# Designing an antibody against yeast Mdy2

Our target is the ubiquitin-like protein Mdy2 from Saccharomyces cerevisiae.

Target sequence: MAHHHHHHVDDDDKMDNAAVHLTLKKIQAPKFSIEHDFSPSDTILQIKQHLISEEKASHISEIKLLLKGKVLHDNLFLSDLKVTPANSTITVMIKPNP

Starting antibody Fv, with heavy (HC) and light (LC) chains each numbered sequentially: VH: QVQLVQSGAEVKKPGSSVKVSCKASGGSISKFFVSWVRQAPGQGLEWMGWILPKDTITNYAQKFQGRVIITADESSNTAYMELNSLKSEDTAVYYCAKGRSTIGGDDEDIDYDSLGIWGQGTMVTVSS VL: DIVLTQTPLSLPVSLGDQASISCRSSQSYVDDDGDYLFHWYLQKPGQSPKLLIYKVSNRFSGVPDRFSGSGSGTDFTLKISRVEAEDLGVYFCSQERPYEGDTFGAGTKLELK

Co-folded model of the target and the binder:
Amino acid sequence: MAHHHHHHVDDDDKMDNAAVHLTLKKIQAPKFSIEHDFSPSDTILQIKQHLISEEKASHISEIKLLLKGKVLHDNLFLSDLKVTPANSTITVMIKPNP
Amino acid sequence: QVQLVQSGAEVKKPGSSVKVSCKASGGSISKFFVSWVRQAPGQGLEWMGWILPKDTITNYAQKFQGRVIITADESSNTAYMELNSLKSEDTAVYYCAKGRSTIGGDDEDIDYDSLGIWGQGTMVTVSS
Amino acid sequence: DIVLTQTPLSLPVSLGDQASISCRSSQSYVDDDGDYLFHWYLQKPGQSPKLLIYKVSNRFSGVPDRFSGSGSGTDFTLKISRVEAEDLGVYFCSQERPYEGDTFGAGTKLELK
């Protein structure tokens, strides 16, 4: 009667479905393009935090992320993105320093 | 339906600046990119830059980097383009145009035309 | 560094003729959905440009069905099946790269013979 529910272990599991590989590209000057692997359980906020850790921005509030022309909200999980290998680029826009 | 109405024609001397306004009606400029495009007499169209007014984010064509400042005032629903250090070759009609919608929630993504709505244009003449 | 090359630069016609305008891009570009963001505009004398065709082949609202667009890669074409007087003016192609800006062709003047 009872179901036994198994979840994938995502540490060294080489199934590739455990990572979300993204290109983070800023097209405004100064330009950059960086790549990173995220967890499907990460949120958009973690992408912004990564950009700060890479010294690409100073504050979360400076950063706007877009996919397919839509603004990505901070609390959106990466597993909910419609990202494919052909469509894995997030556009980064950064507010000019006031 | 969004409409864009621009400020009137201007005559300027070389070395001065011009600031052209673009007032939106029928929709909020905070929901779309505003692009600026110019056309010298008898010439083609030249993209200058855009602004995302809600976030005050801009991108400028390399040719105009350092001379153009694009701003917006959400309270007046108006975008502005300022071009500094004017030269005679800056004589042109300047257009604002509605760019892509920036909707994150109440989505307007079915309106996928980059420059579907244009202002009437503002003639700027630079002469000594 | 995108360059759009329109041909011809001048296209004299009689009313009722079929017209064809070509635009060649120096670089192919597709967006995240695989669409070519390649557009056509008409600027009638004394007027602002108006969008005719977006994403290669889609007619903008109010555009008559005598206008059609086609193409892929770097080569794109606008056709007018039966030119009417209201179609006269300058036609511009454009290539959009989202958030990076727009590039325009030099224009094709459709004019009476």

Every structure and every change in binding here is a prediction, not a measurement.

## The light-chain loops and their heavy-chain partners

We begin with HC Arg100Ser, HC Asp107Phe and LC Asp32Asn, which may render the antibody less potent at binding than the baseline, our best design so far. HC Arg100 only grazes the target's Gly69, but HC Asp107 forms a salt bridge with Lys70, and LC Asp32 rests against Asn87. Phenylalanine cannot keep that bridge, one possible cost. The variant has no reliable pose, so its new contacts are unknown.

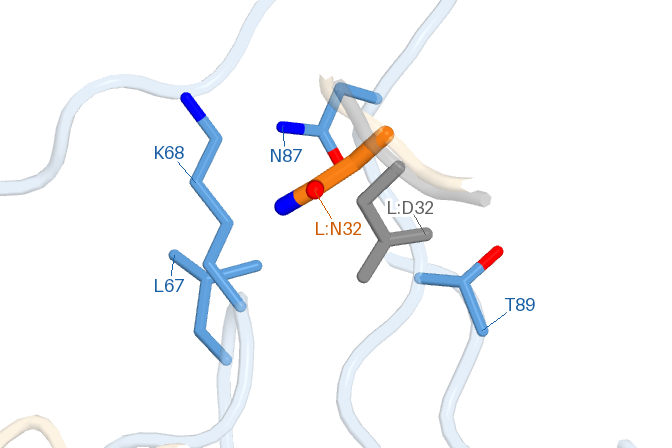
LC Asp32Asn, overlaid on the baseline pose near target Lys68 and Asn87, with the old side chain gray, the new one orange and target residues blue. Throughout, dashed lines are the polar contacts of just the one model drawn; a bond that most other predictions lack is treated as absent in the text.

The variant carrying HC Asp55Ser and LC Asp32Glu is predicted to associate less readily than the baseline. HC Asp55 pairs its negative charge with the target's Lys64, which neutral serine cannot do. Glutamate keeps the charge beside Asn87 but lengthens the side chain. With the pose uncertain, either edit could be responsible.

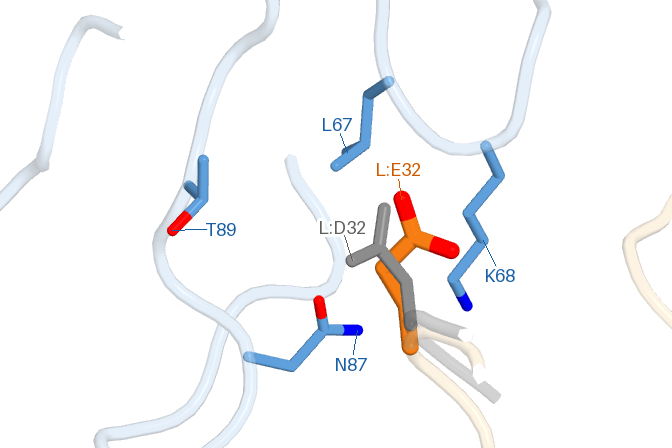
LC Asp32Glu, with target Leu67, Lys68, Asn87 and Thr89.

Introduce HC Asp55Ala and LC Tyr99Phe, and what you get is a predicted decline in binding. Alanine also forfeits the bridge to the target's Lys64. LC Tyr99 nestles among target Ile27, Leu66, Thr91 and Met93 and hydrogen-bonds to the Gly69 backbone. Phenylalanine keeps the ring but lacks the hydroxyl, so polar anchors may be lost on both chains, though no dependable pose confirms it.

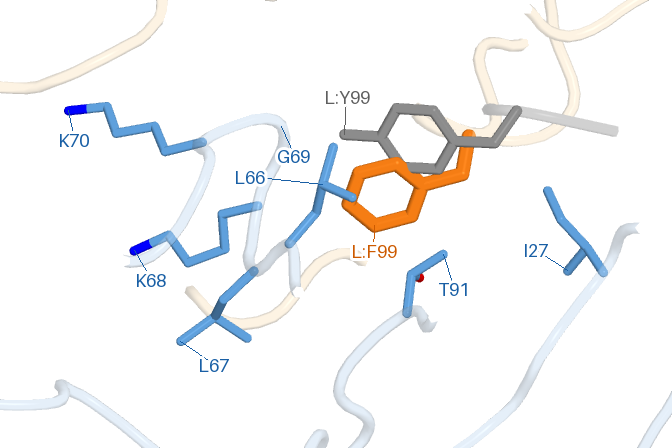
LC Tyr99Phe, with target Ile27, Leu66, Gly69 and Thr91.

## Around CDR-H2

Consider HC Thr56Arg with HC Ile57Ser, which tends to worsen predicted binding. HC Thr56 merely brushes the target's Pro96, whereas HC Ile57 lies against Lys64, Met93 and Lys95. Lysine stems are hydrocarbon and, like methionine, suit a greasy partner. Serine offers little of that, and arginine brings positive charge near the lysines. These remain inferences, since the variant cannot be placed with confidence.

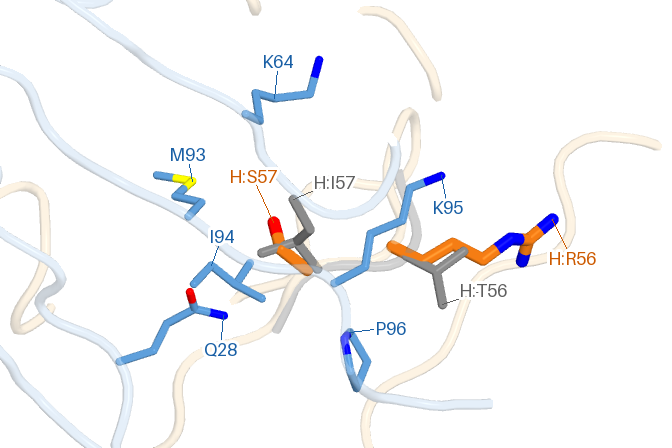
HC Ile57Ser and HC Thr56Arg, overlaid on the baseline pose near target Lys64, Met93, Lys95 and Pro96.

There is reason to expect that HC Thr56Tyr, HC Ile57Leu and LC Tyr99Gln make binding weaker. Leucine stays hydrophobic but branches differently from isoleucine, and tyrosine adds bulk near the target's Pro96. Glutamine can hydrogen-bond, yet lacks the flat ring that LC Tyr99 lays against target Ile27, Leu66 and Met93. The pose is unresolved, and we cannot separate these effects.

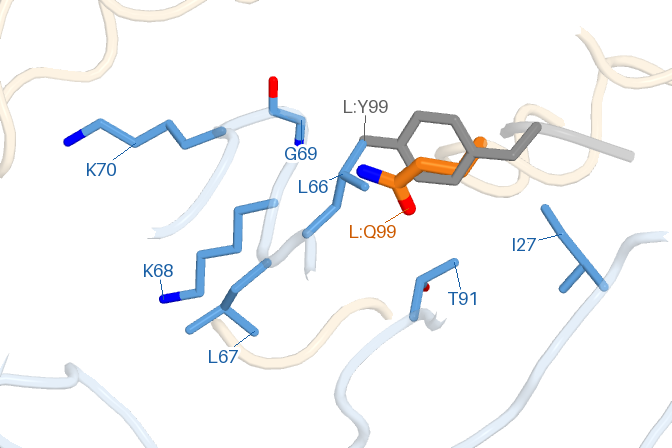
LC Tyr99Gln, with target Ile27, Leu66, Gly69 and Thr91.

## The CDR3 loops and neighboring contacts

For HC Ser101Tyr with LC Glu100Tyr, the computed result is weaker binding. In the baseline, HC Ser101 just reaches the target's Gly69, and LC Glu100 leans on Ile27. Rings could offer more surface, but they need room, and this pair also removes a negative charge facing a lysine-rich target. No trustworthy pose tells us which matters.

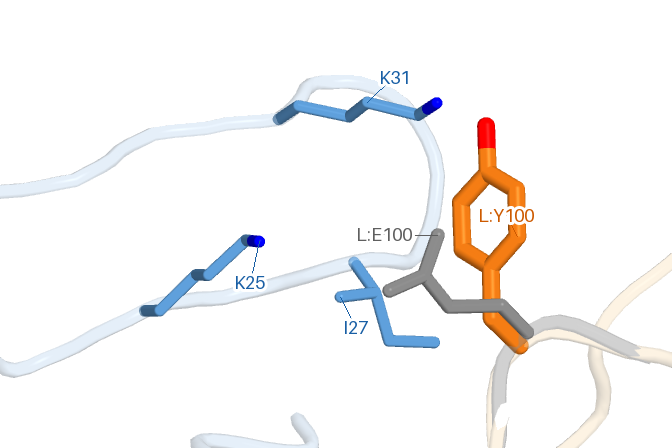
LC Glu100Tyr, overlaid on the baseline pose near target Lys25, Ile27 and Lys31.

HC Gly104Asp, HC Asp107Arg and LC Asp32Ser may leave the antibody a less potent binder. HC Gly104 has no lasting contact, and serine shortens the side chain beside the target's Asn87. Arginine reverses the charge that pairs with target Lys70, so repulsion is plausible, although the variant's placement is too uncertain to show it.

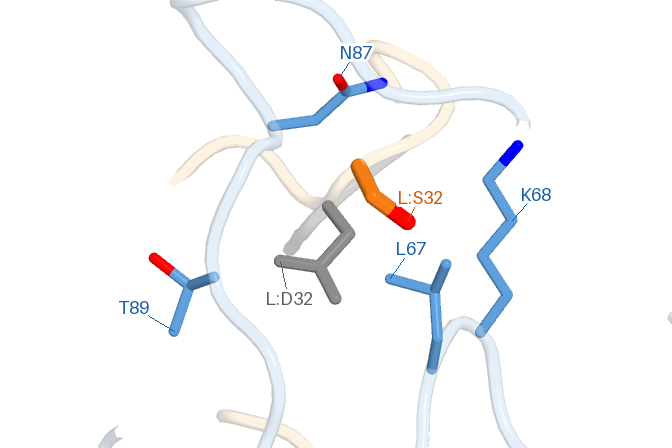
LC Asp32Ser, with target Lys68, Asn87 and Thr89.

With HC Trp50Asp, HC Asn59Thr and HC Ile103Glu, the antibody is expected to associate less readily. HC Trp50 covers the target's Met93, HC Asn59 meets Gln28, and HC Ile103 skims Lys70. A small, charged aspartate is a poor chemical match for methionine. That is a reasonable suspect, but the edits arrive together and yield no clear pose.

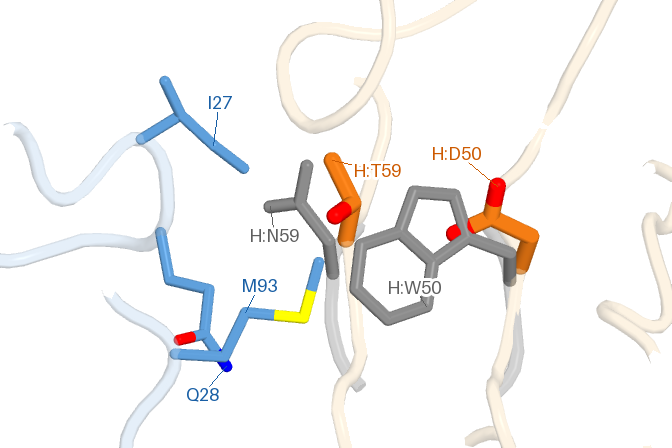
HC Asn59Thr and HC Trp50Asp, overlaid on the baseline pose near target Ile27, Gln28 and Met93.

Make HC Thr56Val and HC Ile57Ala, and predicted binding declines. Valine is about the size of threonine, while alanine removes most of the side chain touching target Lys64, Met93 and Lys95. Again the pose is in doubt. Alongside serine and leucine, this suggests that isoleucine's particular shape matters, though HC position 56 changes in each of those rounds too.

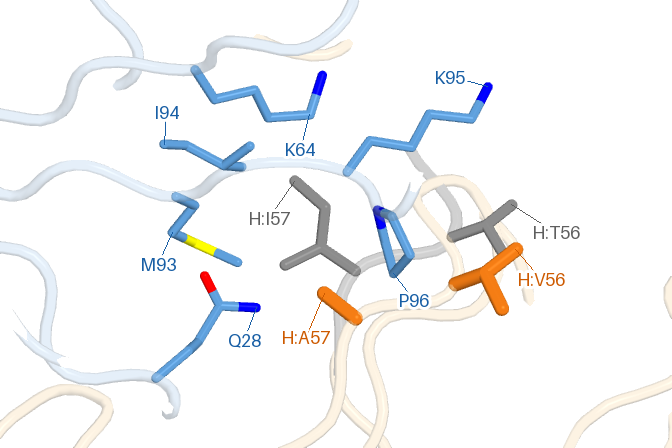
HC Ile57Ala and HC Thr56Val, with target Lys64, Met93, Lys95 and Pro96.

Take HC Thr58Ser with LC Glu100Ile, a pair that tends to worsen modelled binding. HC Thr58 hydrogen-bonds to the target's Gln28 through its backbone, which serine could also do, and isoleucine looks a fair partner for target Ile27. The old contacts offer no obvious explanation, and the new ones cannot be reliably read.

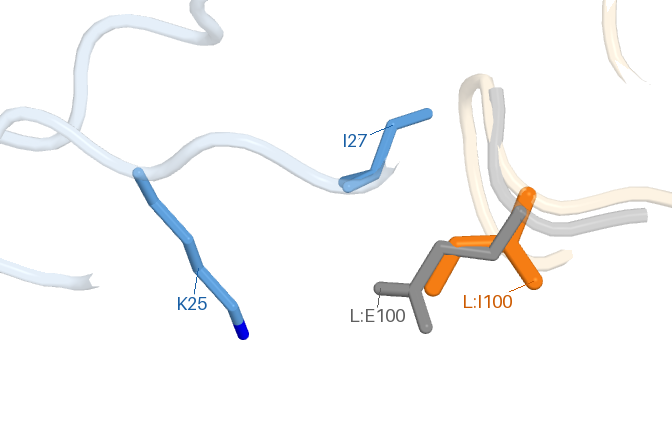
LC Glu100Ile, with target Lys25 and Ile27.

We have reason to expect that LC Asp32Ala and LC Tyr99Leu weaken binding. Alanine trims the residue beside the target's Asn87. Leucine suits the greasy patch around target Leu66 but has neither ring nor hydroxyl. No convincing pose emerges. Since the phenylalanine and glutamine variants also fall behind, LC Tyr99 may need both features, though it is never edited alone.

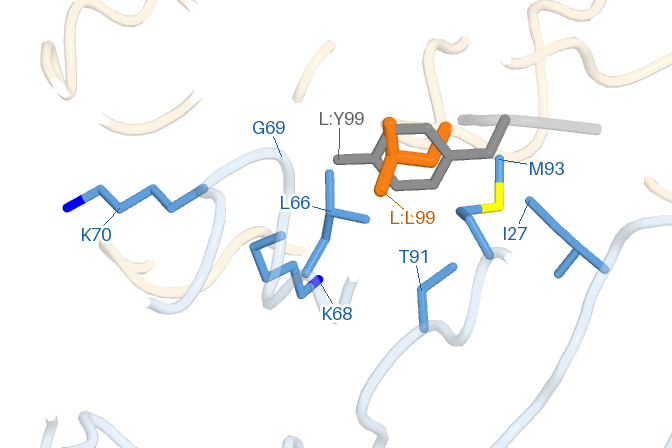
LC Tyr99Leu, with target Ile27, Leu66, Gly69 and Met93.

## CDR-H3 and the target's Gly69–His73 stretch

For HC Thr102Gly with HC Asp109Lys, the computed result is much tighter binding, and this becomes the baseline. HC Thr102 only grazes the target's Val71, and glycine makes no steady contact. HC Asp109 gives up its salt bridge to Lys70, with the new lysine just brushing Gly69 and Val71.

Those local changes hardly explain a gain, but the whole pose shifts. HC Asp107 now makes a backbone hydrogen bond to target His73, HC Ile110 packs against Lys64, and LC Glu100 forms a salt bridge with Lys31. Perhaps glycine's flexibility and the charge reversal let CDR-H3 settle differently; neither edit can take the credit alone.

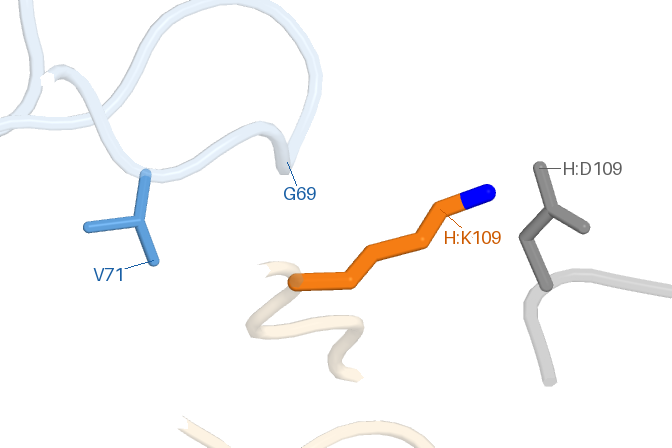
HC Asp109Lys, with the old binder overlaid on the new pose near target Gly69 and Val71.

HC Asp107Arg and HC Glu108Asp may render the antibody far less potent at binding than this baseline. HC Asp107 has its hydrogen bond to the target's His73, and HC Glu108 pairs backbone to backbone with Val71. Such bonds depend on loop shape, which a reversed charge and a shorter side chain could disturb. The variant has no credible pose to check this against.

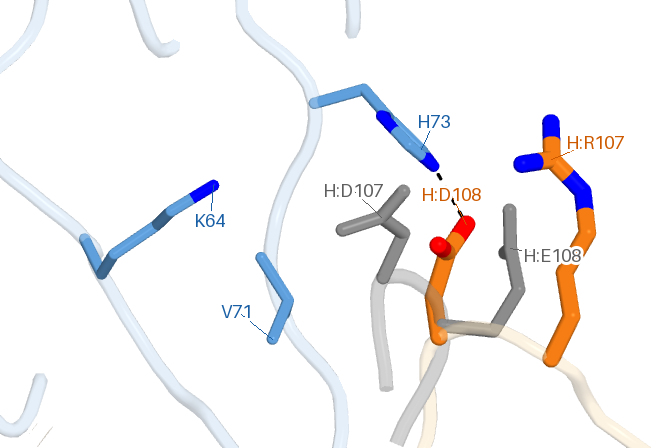
HC Glu108Asp and HC Asp107Arg, with target Lys64, Val71 and His73.

The variant with HC Thr56Leu, HC Glu108Met and LC Glu100Val is predicted to associate far less readily. All three edits swap polar for greasy. Leucine enlarges the residue near the target's Pro96, methionine replaces the one paired with Val71, and valine cannot keep the bridge to Lys31. Shedding negative charge may hurt against this basic surface, but the pose is undetermined.

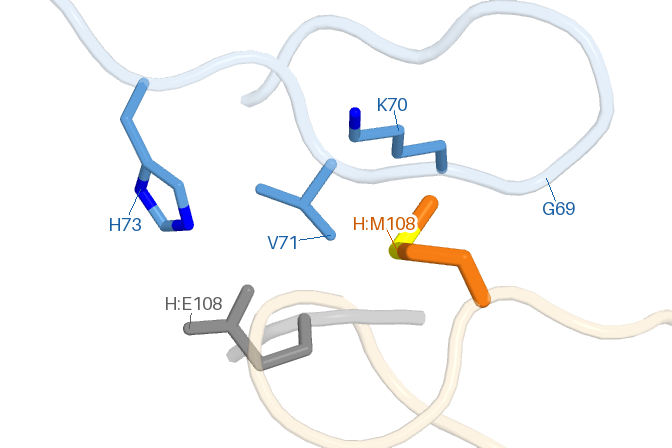
HC Glu108Met, overlaid on the baseline pose near target Gly69, Lys70, Val71 and His73.

## CDR-L1 and CDR-H2

Introduce HC Thr56Gly, LC Asp32Tyr and LC Glu96Thr, and you get a predicted improvement in binding, so all three enter the baseline. LC Asp32, by now resting on the target's Lys68, becomes a ring that reaches both Lys68 and Gly69. A flat ring suits a lysine stem and the exposed backbone of glycine, so this may contribute. HC Gly56 skims Pro96 just as threonine does, and LC position 96 has no steady contact either way.

Meanwhile, HC Asp55 and HC Ile110 stop packing against target Lys64, and the HC Asp107 bond to His73 disappears. The contacts therefore explain the gain only in part.

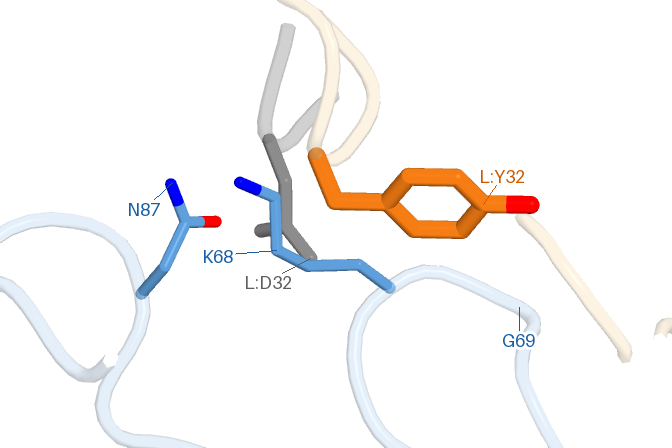
LC Asp32Tyr, with target Lys68, Gly69 and Asn87.

Consider HC Leu52Tyr, HC Gly56Arg and HC Ile57Thr, which together tend to worsen predicted binding sharply. HC Leu52 and HC Gly56 only lightly touch the target's Met93 and Pro96, and both become much bulkier. Threonine keeps isoleucine's branching but offers Lys64, Met93 and Lys95 a smaller, more polar surface. Crowding, added positive charge or lost packing could each contribute; no firm pose decides among them.

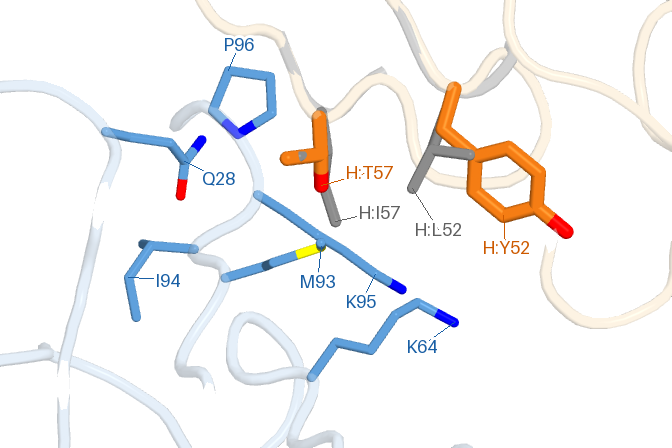
HC Ile57Thr and HC Leu52Tyr, overlaid on the baseline pose near target Lys64, Met93 and Lys95.

There is reason to expect that HC Asp107Tyr, LC Tyr32Ser and LC Glu100Asp make binding much weaker. LC Ser32 keeps the target's Lys68 but loses Gly69, and HC Tyr107 loses aspartate's light touch on Val71. Elsewhere, HC Trp50 comes off Met93, and HC Asp55 loses its packing and salt bridge with Lys95. LC Asp100 holds Ile27 and gains a bridge to Lys31, and LC Tyr99 picks up Thr91, but these apparently do not compensate.

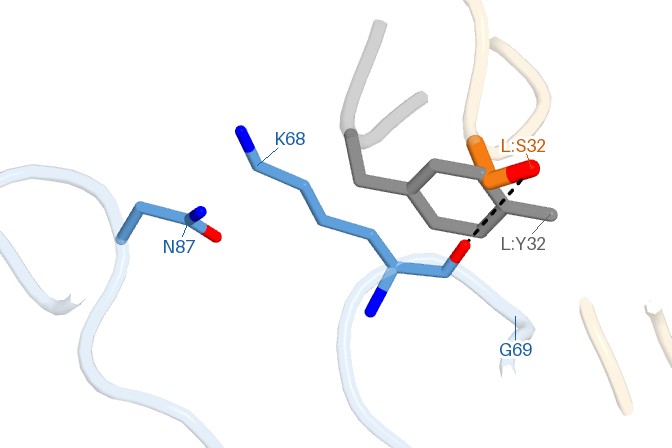
LC Tyr32Ser, with target Lys68, Gly69 and Asn87.

For HC Asn59Tyr with LC Tyr32Met, the computed result is far weaker binding. HC Asn59 fits against the target's Ile27 and Gln28, where tyrosine may be too large. Methionine replaces the ring over Lys68 and Gly69 with a flexible chain. As with serine, losing the ring may matter, but the pose is unreliable and the edit is not isolated.

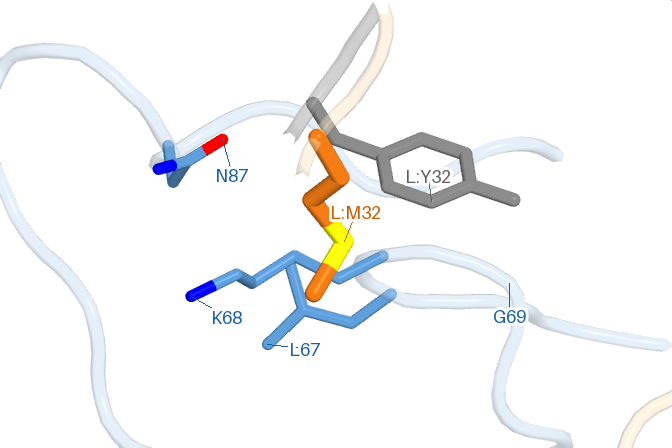
LC Tyr32Met, overlaid on the baseline pose near target Lys68, Gly69 and Asn87.

## The whole interface

The best design carries HC Thr56Gly, HC Thr102Gly, HC Asp109Lys, LC Asp32Tyr and LC Glu96Thr. It is predicted to bind far better than the start, with moderate confidence in the modelled interface.

Final sequence: VH: QVQLVQSGAEVKKPGSSVKVSCKASGGSISKFFVSWVRQAPGQGLEWMGWILPKDGITNYAQKFQGRVIITADESSNTAYMELNSLKSEDTAVYYCAKGRSGIGGDDEKIDYDSLGIWGQGTMVTVSS VL: DIVLTQTPLSLPVSLGDQASISCRSSQSYVDYDGDYLFHWYLQKPGQSPKLLIYKVSNRFSGVPDRFSGSGSGTDFTLKISRVEAEDLGVYFCSQTRPYEGDTFGAGTKLELK

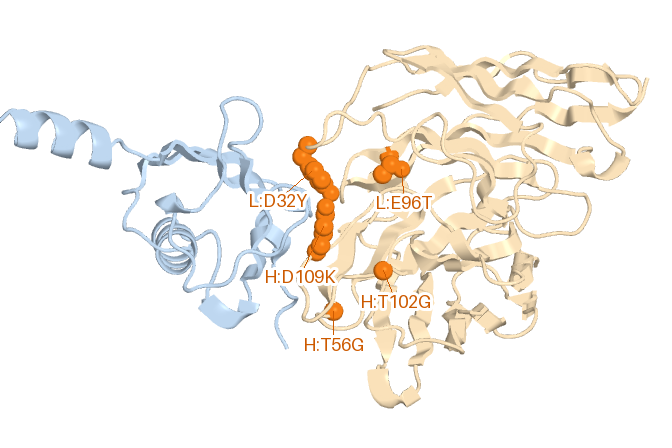
The final complex, with the target pale blue, the binder pale orange and side chains that differ from the start as orange spheres.

So what does Mdy2 want? The predictions favor covering its Ile27, Leu66 and Met93 with aromatic and branched hydrophobic side chains: LC Tyr99, HC Trp50, HC Ile57 and HC Ile110. They favor an acid at HC position 55, bridging target Lys64 and Lys95, and a ring at LC position 32, over Lys68 and Gly69. Around target Ile27 and Gln28, they favor keeping HC Asn59, LC Glu100 and the backbone bond from HC Thr58.

CDR-H3 appears to need a shape that pairs the backbones of HC Glu108 and HC Ile110 with target Val71 and Gly69, as it does with HC Gly102 and HC Lys109 present. That pairing of edits outweighs a lost salt bridge, so charge matching alone is an incomplete guide.

The predictions discourage replacing HC Ile57 or LC Tyr99, adding bulk at HC position 56, and removing the acids at HC positions 55 and 107. Because every round combines edits, each of these preferences remains an inference.